# Recognition of PqqD by a Helical Minibinder

A surface that mixes exposed hydrophobic side chains with charged ones poses a double problem: a partner must cover the nonpolar patches without stranding charges away from water. The site considered here, on the pyrroloquinoline quinone biosynthesis peptide chaperone PqqD from Actinomycetes, was such a surface, with valine and leucine on its strands and several arginines nearby.

Target sequence: MTRPVLRRGVRLTYDRTRKTHVLLFPEGVLVPNPTAAAVLDLCDGASTVDDIAASLRKRYTGVQVGEVRDVLKRLTERRVVEWT

Starting binder, 78 residues: PSEEEYRDFERRERELIRRFERAAKKYGGADSERVFRNVRNAMEVLKRYFGDDLEEIIRAFAEYIDGMILWMEEEAAQ

Predicted complex (target, then binder):
């Protein structure tokens, strides 16, 4: 249970005009903040939380594994993310 | 948006809801009231986010409905 993946039926779409993501899932729709969107983009079922944090550090300064874990916990509670 | 653009939007919204209703009837068994409430709430979030950009609202709603139908189909297959 170390590799997050998007639950089936979940889609992350990108609005190029507003430069933001919209998350579509069976229970509803939400607009994730930029950190959550970046984490969601890396939830491929093949990356650990540490792998995701490392990937994010290539683009952003100061990314901590604890922050990534907290975002994933909230997304799991919303039934957006599952773990393999 | 013009009066005609709103009428077109409403027509397209109704078409998507009818498509969802047909899928819900075909795949059955779900808590219909809760599921339909989720669909209504999804449209409300999209309207709130996109404002008067009716084309983006309907595009996102269509994608949402497609996902719901696939989800219902999967649930029925298990």

All structures and effects described here are computed predictions, plausible but untested by experiment.

In the starting model, binder helix 2 lay against target Val29, Val31 and Arg18, while helix 3 ran past target Arg11, Leu24, Pro26 and Arg8. Each design was made from, and compared with, the best design up to that point, called the template.

## 1. F50V, E63S and D66V

The predicted effect of these changes on binding was strongly unfavorable, and the template stood. Binder Phe50 had rested against target Asp15 and Arg18, and binder Glu63 against target Arg11 and Leu24, while binder Asp66 was marginal. The variant could not be placed reliably, so lost packing was only a possible explanation.

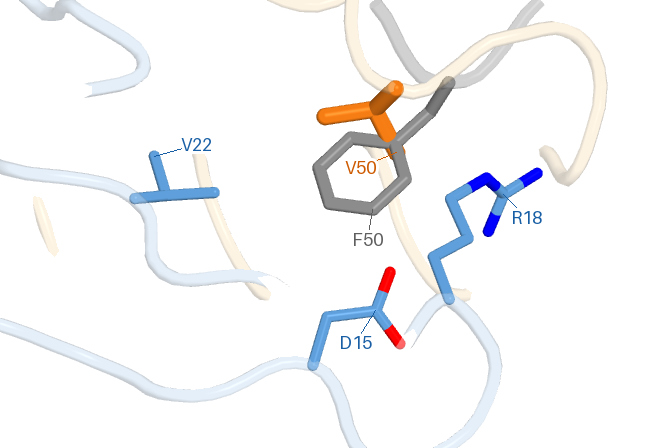
F50V laid onto the template's pose near target Asp15, Arg18 and Val22, with the old side chain gray, the new one orange and target residues blue. Only one of the repeated predictions is pictured each time, with dashes for its possible hydrogen bonds; the text follows the consensus of the predictions, so the two can differ.

## 2. A60F

The A60F variant was expected to bind far more tightly than the template, and replaced it. On helix 3, binder Ala60 had only grazed target Leu24, whereas the phenylalanine reached target Val22 and Asp15. The ring probably filled space over the strands that a methyl group had left open.

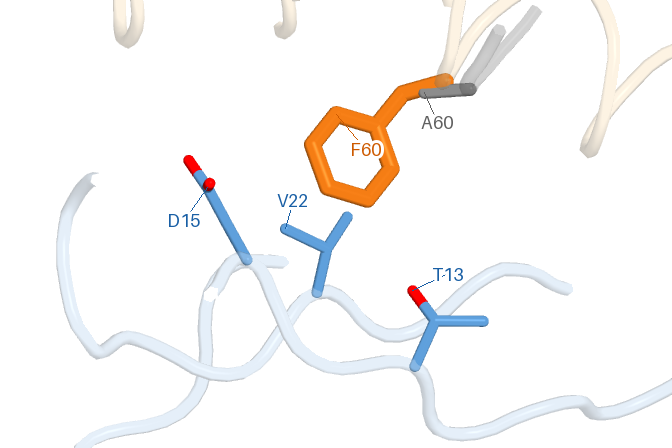
A60F with target Thr13, Asp15 and Val22.

## 3. N38R and M68A

In the model, N38R with M68A left the binder about as potent as the template, and neither was kept. Binder residue 38 gave up its contact with target Glu27 and brought a positive charge near target Arg79, while binder Ala68 lost the methionine's contact with target Pro26. New contacts from binder Trp71 to target Arg8 and Gly9 may have compensated.

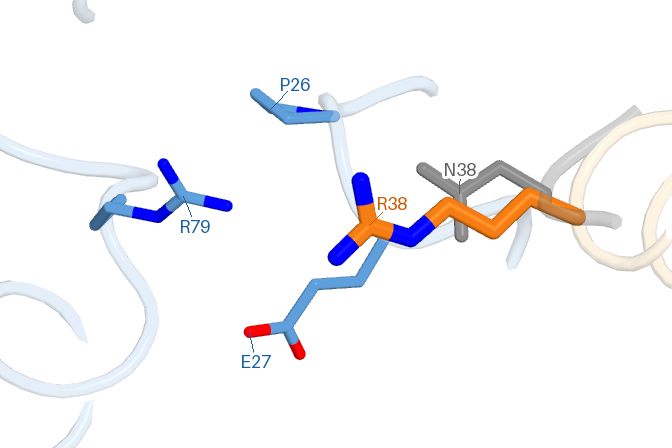
N38R with target Pro26, Glu27 and Arg79.

## 4. Y49I and L70D

The computed effect of this pair on binding was favorable, and both changes entered the template. Binder Ile49 retained the tyrosine's contact with target Val31 but not with Thr20. Binder Leu70 had made no lasting contact, whereas Asp70 lay against target Arg8 and formed a salt bridge with target Arg11. A carboxylate suits a place beside two arginines, although its contribution was not separated from that of Ile49.

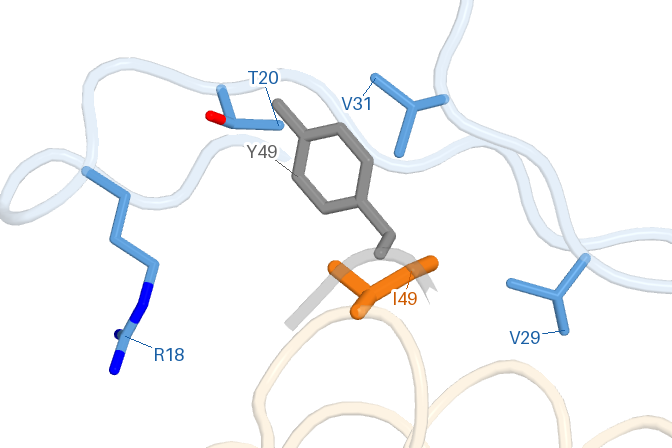
Y49I with target Arg18, Thr20, Val29 and Val31.

## 5. E56A, I58L and E74D

This variant was predicted to bind more tightly than the template, and all three changes were carried forward. Binder Ala56 removed a negative charge from beside target Asp15, plausibly easing repulsion. Binder residue 58 stayed out of contact, and Asp74 preserved the salt bridge to target Arg8. Nearby, binder Arg59 gained a hydrogen bond to the backbone of target Tyr14, a residue that binder Phe60 now also touched.

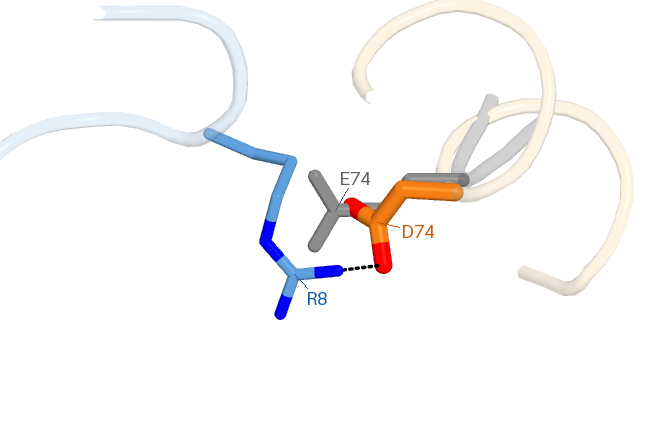
E74D with target Arg8.

## 6. D53I and E63P

These changes rendered the binder far less potent in the model and were dropped. Binder Asp53 and Glu63 had formed salt bridges with target Arg18 and Arg11, respectively, which neither replacement could do. Proline may also have distorted helix 3, but no dependable complex emerged to show it.

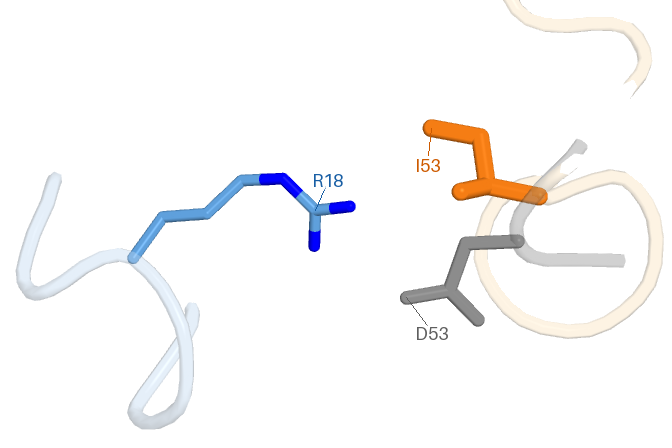
D53I laid onto the template's pose, with target Arg18.

## 7. F50E and D74E

The modelled effect on binding was strongly unfavorable, leaving the template unchanged. No trustworthy binding geometry was found. Binder Glu74 had paired with target Arg8 in earlier designs, so suspicion fell on binder Glu50, which exchanged a ring covering target Asp15, Arg18 and Val22 for a carboxylate liable to repel that aspartate.

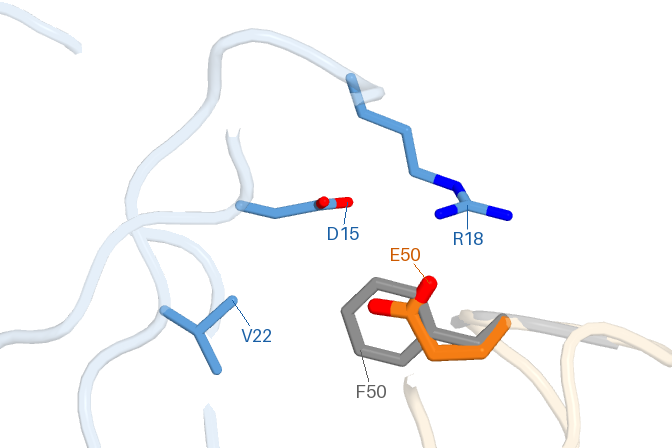
F50E laid onto the template's pose, with target Asp15, Arg18 and Val22.

## 8. F50W and G67A

This variant was expected to bind far less tightly than the template and was not retained. Binder Trp50 kept the phenylalanine's partners and added a hydrogen bond to target Asp15. Binder Ala67 pressed on target Arg11, which the glycine had only brushed, and that arginine lost its salt bridge to binder Glu63. Binder Tyr64 also left target Leu24. Crowding by the new methyl group was a plausible cause, though not an isolated one.

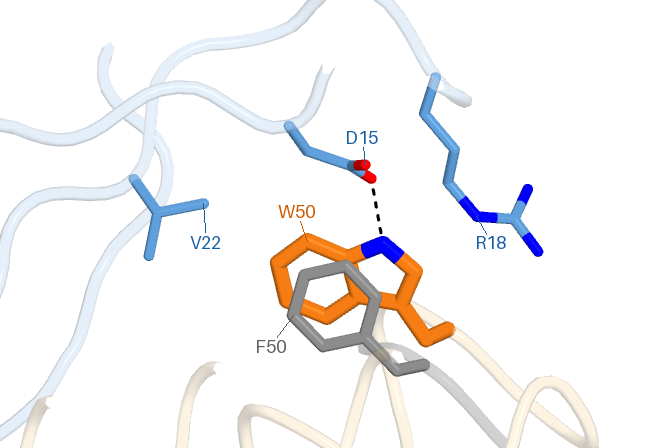
F50W with target Asp15, Arg18 and Val22.

## 9. D66W and G67T

D66W with G67T was predicted to make the binder far less potent, and the template stood. Binder Trp66 found no stable partner. Binder Thr67 lay against target Gly9, and the salt bridge from binder Asp70 to target Arg11 disappeared. A branched side chain may have hindered the close approach of helix 3.

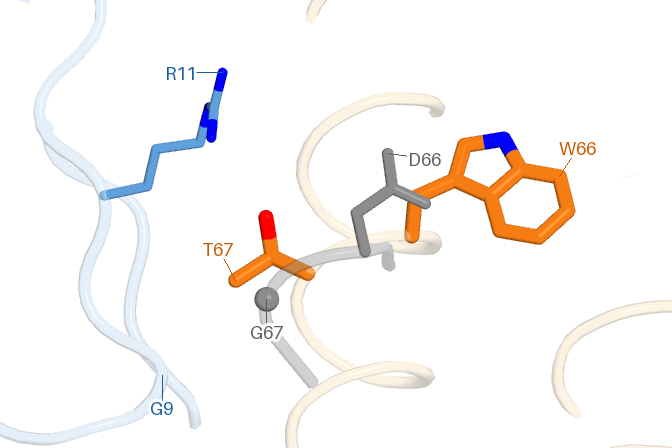
G67T and D66W with target Gly9 and Arg11.

## 10. M68E and D70L

The computed effect on binding was strongly unfavorable, and both changes were discarded. Binder Glu68 only skimmed target Phe25 and Pro26, a poor chemical match for a charge, where methionine had packed against the proline. Binder Leu70 touched target Arg8 but could not pair with Arg11. The binder's contacts with target Tyr14 vanished too, suggesting a disturbance along the helix.

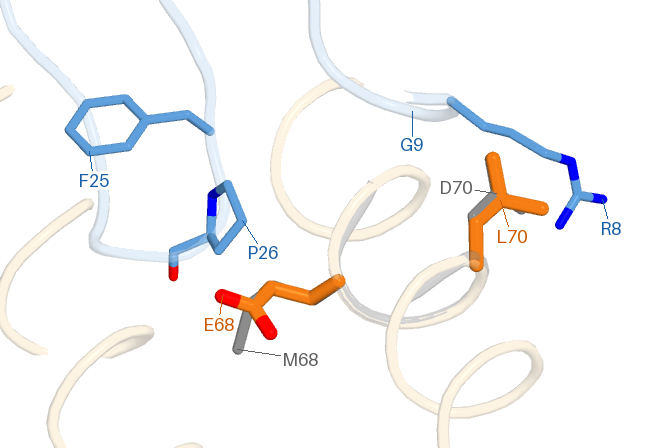
D70L and M68E, with the old binder laid onto the new pose, beside target Arg8, Gly9, Phe25 and Pro26.

## 11. D53N and D70P

This variant was expected to bind much more weakly than the template, which remained in place. Neither new residue held a target contact, so the aspartates' salt bridges to target Arg18 and Arg11 were lost. Asparagine resembles aspartate in shape, which hinted that charge mattered at binder position 53, but a proline in helix 3 confounded the comparison.

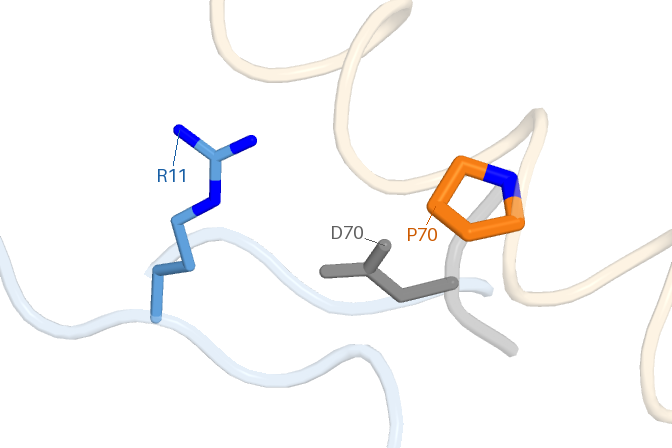
D70P with target Arg11.

## 12. G67D

G67D alone made the binder less potent in the model and was not kept. Binder Asp67 gained a salt bridge with target Arg11, yet binder Phe50, Phe60 and Tyr64 lost contact with target Asp15, Tyr14 and Leu24, respectively, as other contacts formed. Taken with the alanine and threonine variants, this suggested that lack of bulk was worth more here than a complementary charge.

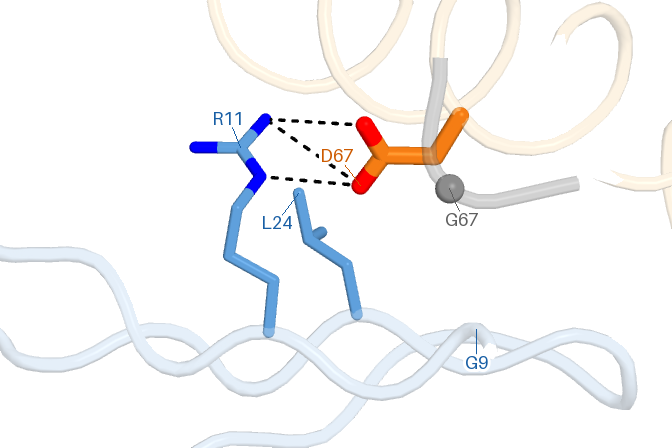
G67D with target Gly9, Arg11 and Leu24.

## 13. D53W and W71Y

The predicted effect on binding was strongly unfavorable, and the template stood. Binder Trp53 lay against target Arg18 without the former salt bridge, while binder Tyr71 kept target Pro26 and added Arg8. Binder Phe60 and Tyr64 slipped off target Tyr14 and Leu24. The added contacts apparently did not repay these losses.

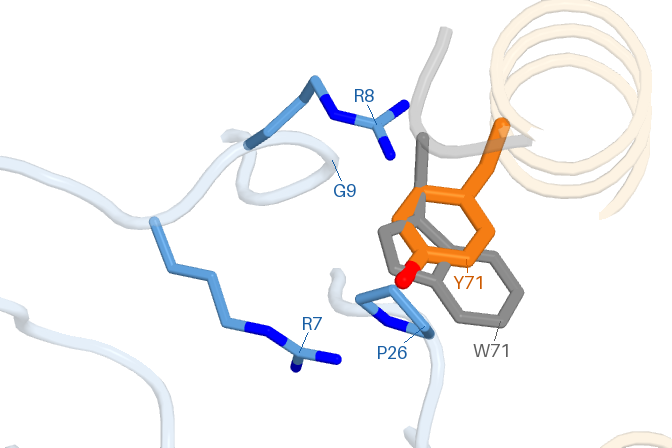
W71Y with target Arg7, Arg8, Gly9 and Pro26.

## 14. L46I

The L46I variant was expected to bind about as well as the template, and leucine was retained. Either isomer at binder position 46 rested on target Val29, suggesting that this hydrophobic contact was indifferent to the position of the branch.

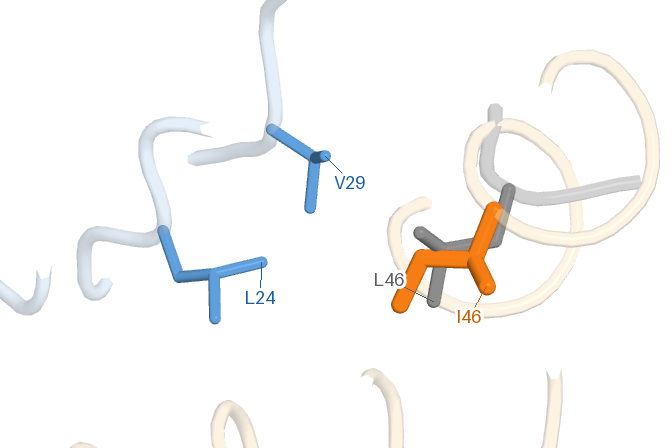
L46I with target Leu24 and Val29.

## 15. A56E, Y64M and D70W

These changes were predicted to leave the binder far less potent, and none was kept. They restored a negative charge near target Asp15, removed the tyrosine that had hydrogen-bonded to the backbone of target Pro26, and took a carboxylate from beside target Arg11. Any of these could have mattered, and the model gave no reliable complex to inspect.

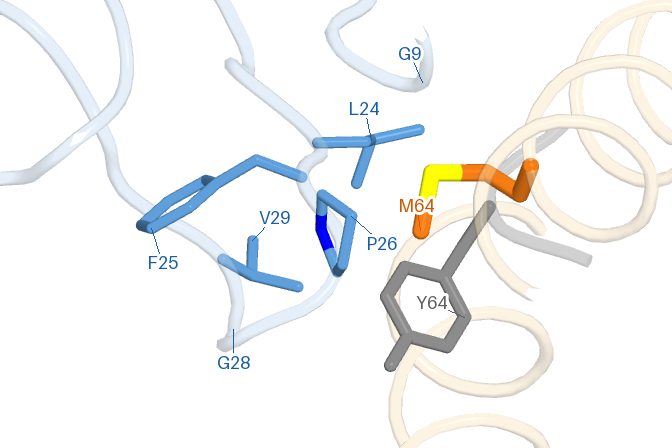
Y64M with target Gly9, Leu24, Phe25, Pro26, Gly28 and Val29.

## 16. F60L, G67A and D74T

The modelled effect on binding was strongly unfavorable, and the template was unchanged. Binder Phe60 had spanned target Thr13, Tyr14, Asp15 and Val22, but leucine reached only the valine. Binder Ala67 again pressed on target Arg11, and binder Thr74 touched target Arg8 without a salt bridge. The cost could not be apportioned among the three.

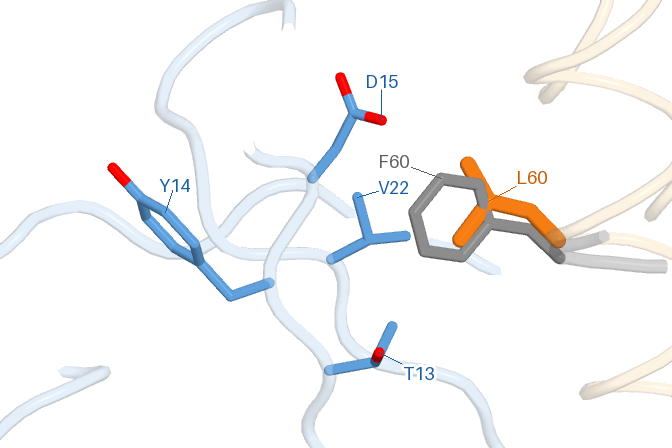
F60L with target Thr13, Tyr14, Asp15 and Val22.

## 17. G29F and E63A

This variant was predicted to bind more tightly than the template and took its place. Binder residue 29, in a loop, had no persistent target contact before or after. Binder Ala63 exchanged the glutamate's salt bridge with target Arg11 for a backbone hydrogen bond, while binder Asn38 and Tyr64 gained contacts with target Pro26. Binder Asp70 may have been partner enough for the arginine, but the contacts did not fully explain the gain.

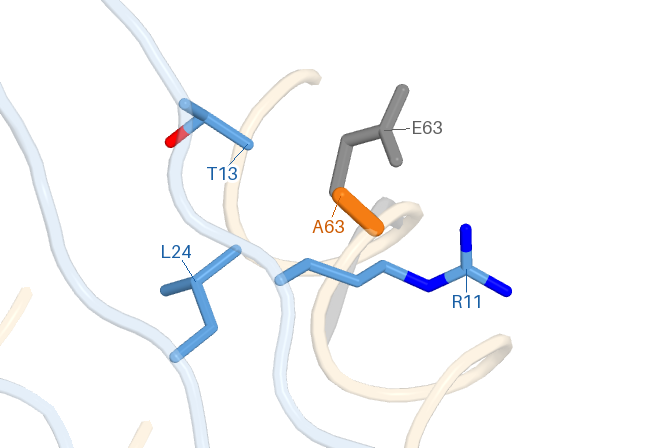
E63A with target Arg11, Thr13 and Leu24.

## 18. F50W, F60L and A63I

In the model, these changes left the binder about as potent as the template, and they were not adopted. Binder Leu60 again reached only target Val22. Perhaps in compensation, binder Ile63 covered target Arg11, Thr13 and Leu24, and binder Trp50 hydrogen-bonded to target Asp15. F50W and F60L had each fared badly alongside G67A, so their tolerance here pointed indirectly to the value of the glycine.

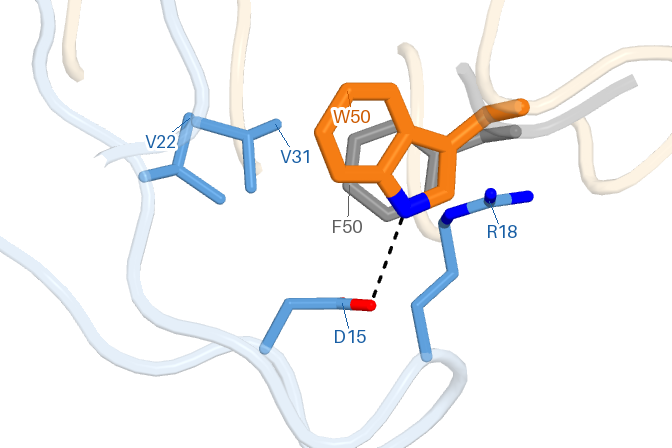
F50W with target Asp15, Arg18, Val22 and Val31.

## What the site favors

Design 17 was the best of the series, with predicted binding far better than that of the starting binder. It carried G29F, Y49I, E56A, I58L, A60F, E63A, L70D and E74D.

Final sequence: PSEEEYRDFERRERELIRRFERAAKKYGFADSERVFRNVRNAMEVLKRIFGDDLEAILRFFAAYIDGMIDWMEDEAAQ

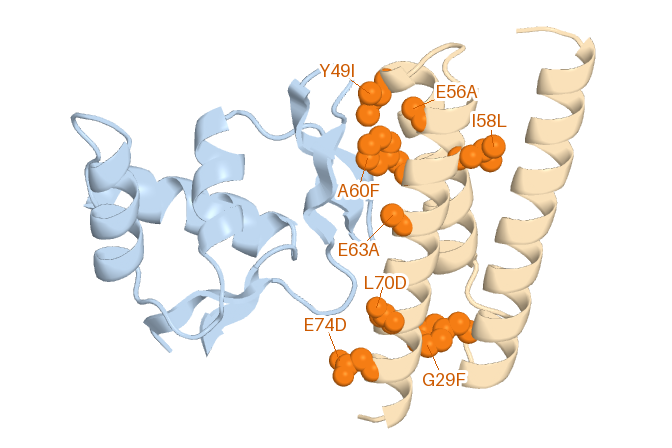
The final complex, with the target pale blue, the binder pale orange and side chains that differ from the start as orange spheres.

The predictions favored broad nonpolar cover of the target's strands. The clearest case was phenylalanine at binder position 60, which shared target Asp15 and Val22 with an aromatic ring at binder position 50. Aliphatic side chains at binder positions 45, 46 and 49 met target Val29 and Val31, while binder Tyr64, Met68 and Trp71 gathered around target Pro26, although the methionine seemed replaceable by alanine.

Around this core, the favored designs placed carboxylates at binder positions 53, 70 and 74, opposite target Arg18, Arg11 and Arg8, respectively. They carried neutral residues at binder positions 56 and 63, and glycine at 67. Much of this evidence came from combined changes. Within that limit, the predictions argued against acidic residues near target Asp15, loss of the ring at binder position 50, removal of the three carboxylates, proline in helix 3, and added bulk at binder position 67, even when it offered a salt bridge.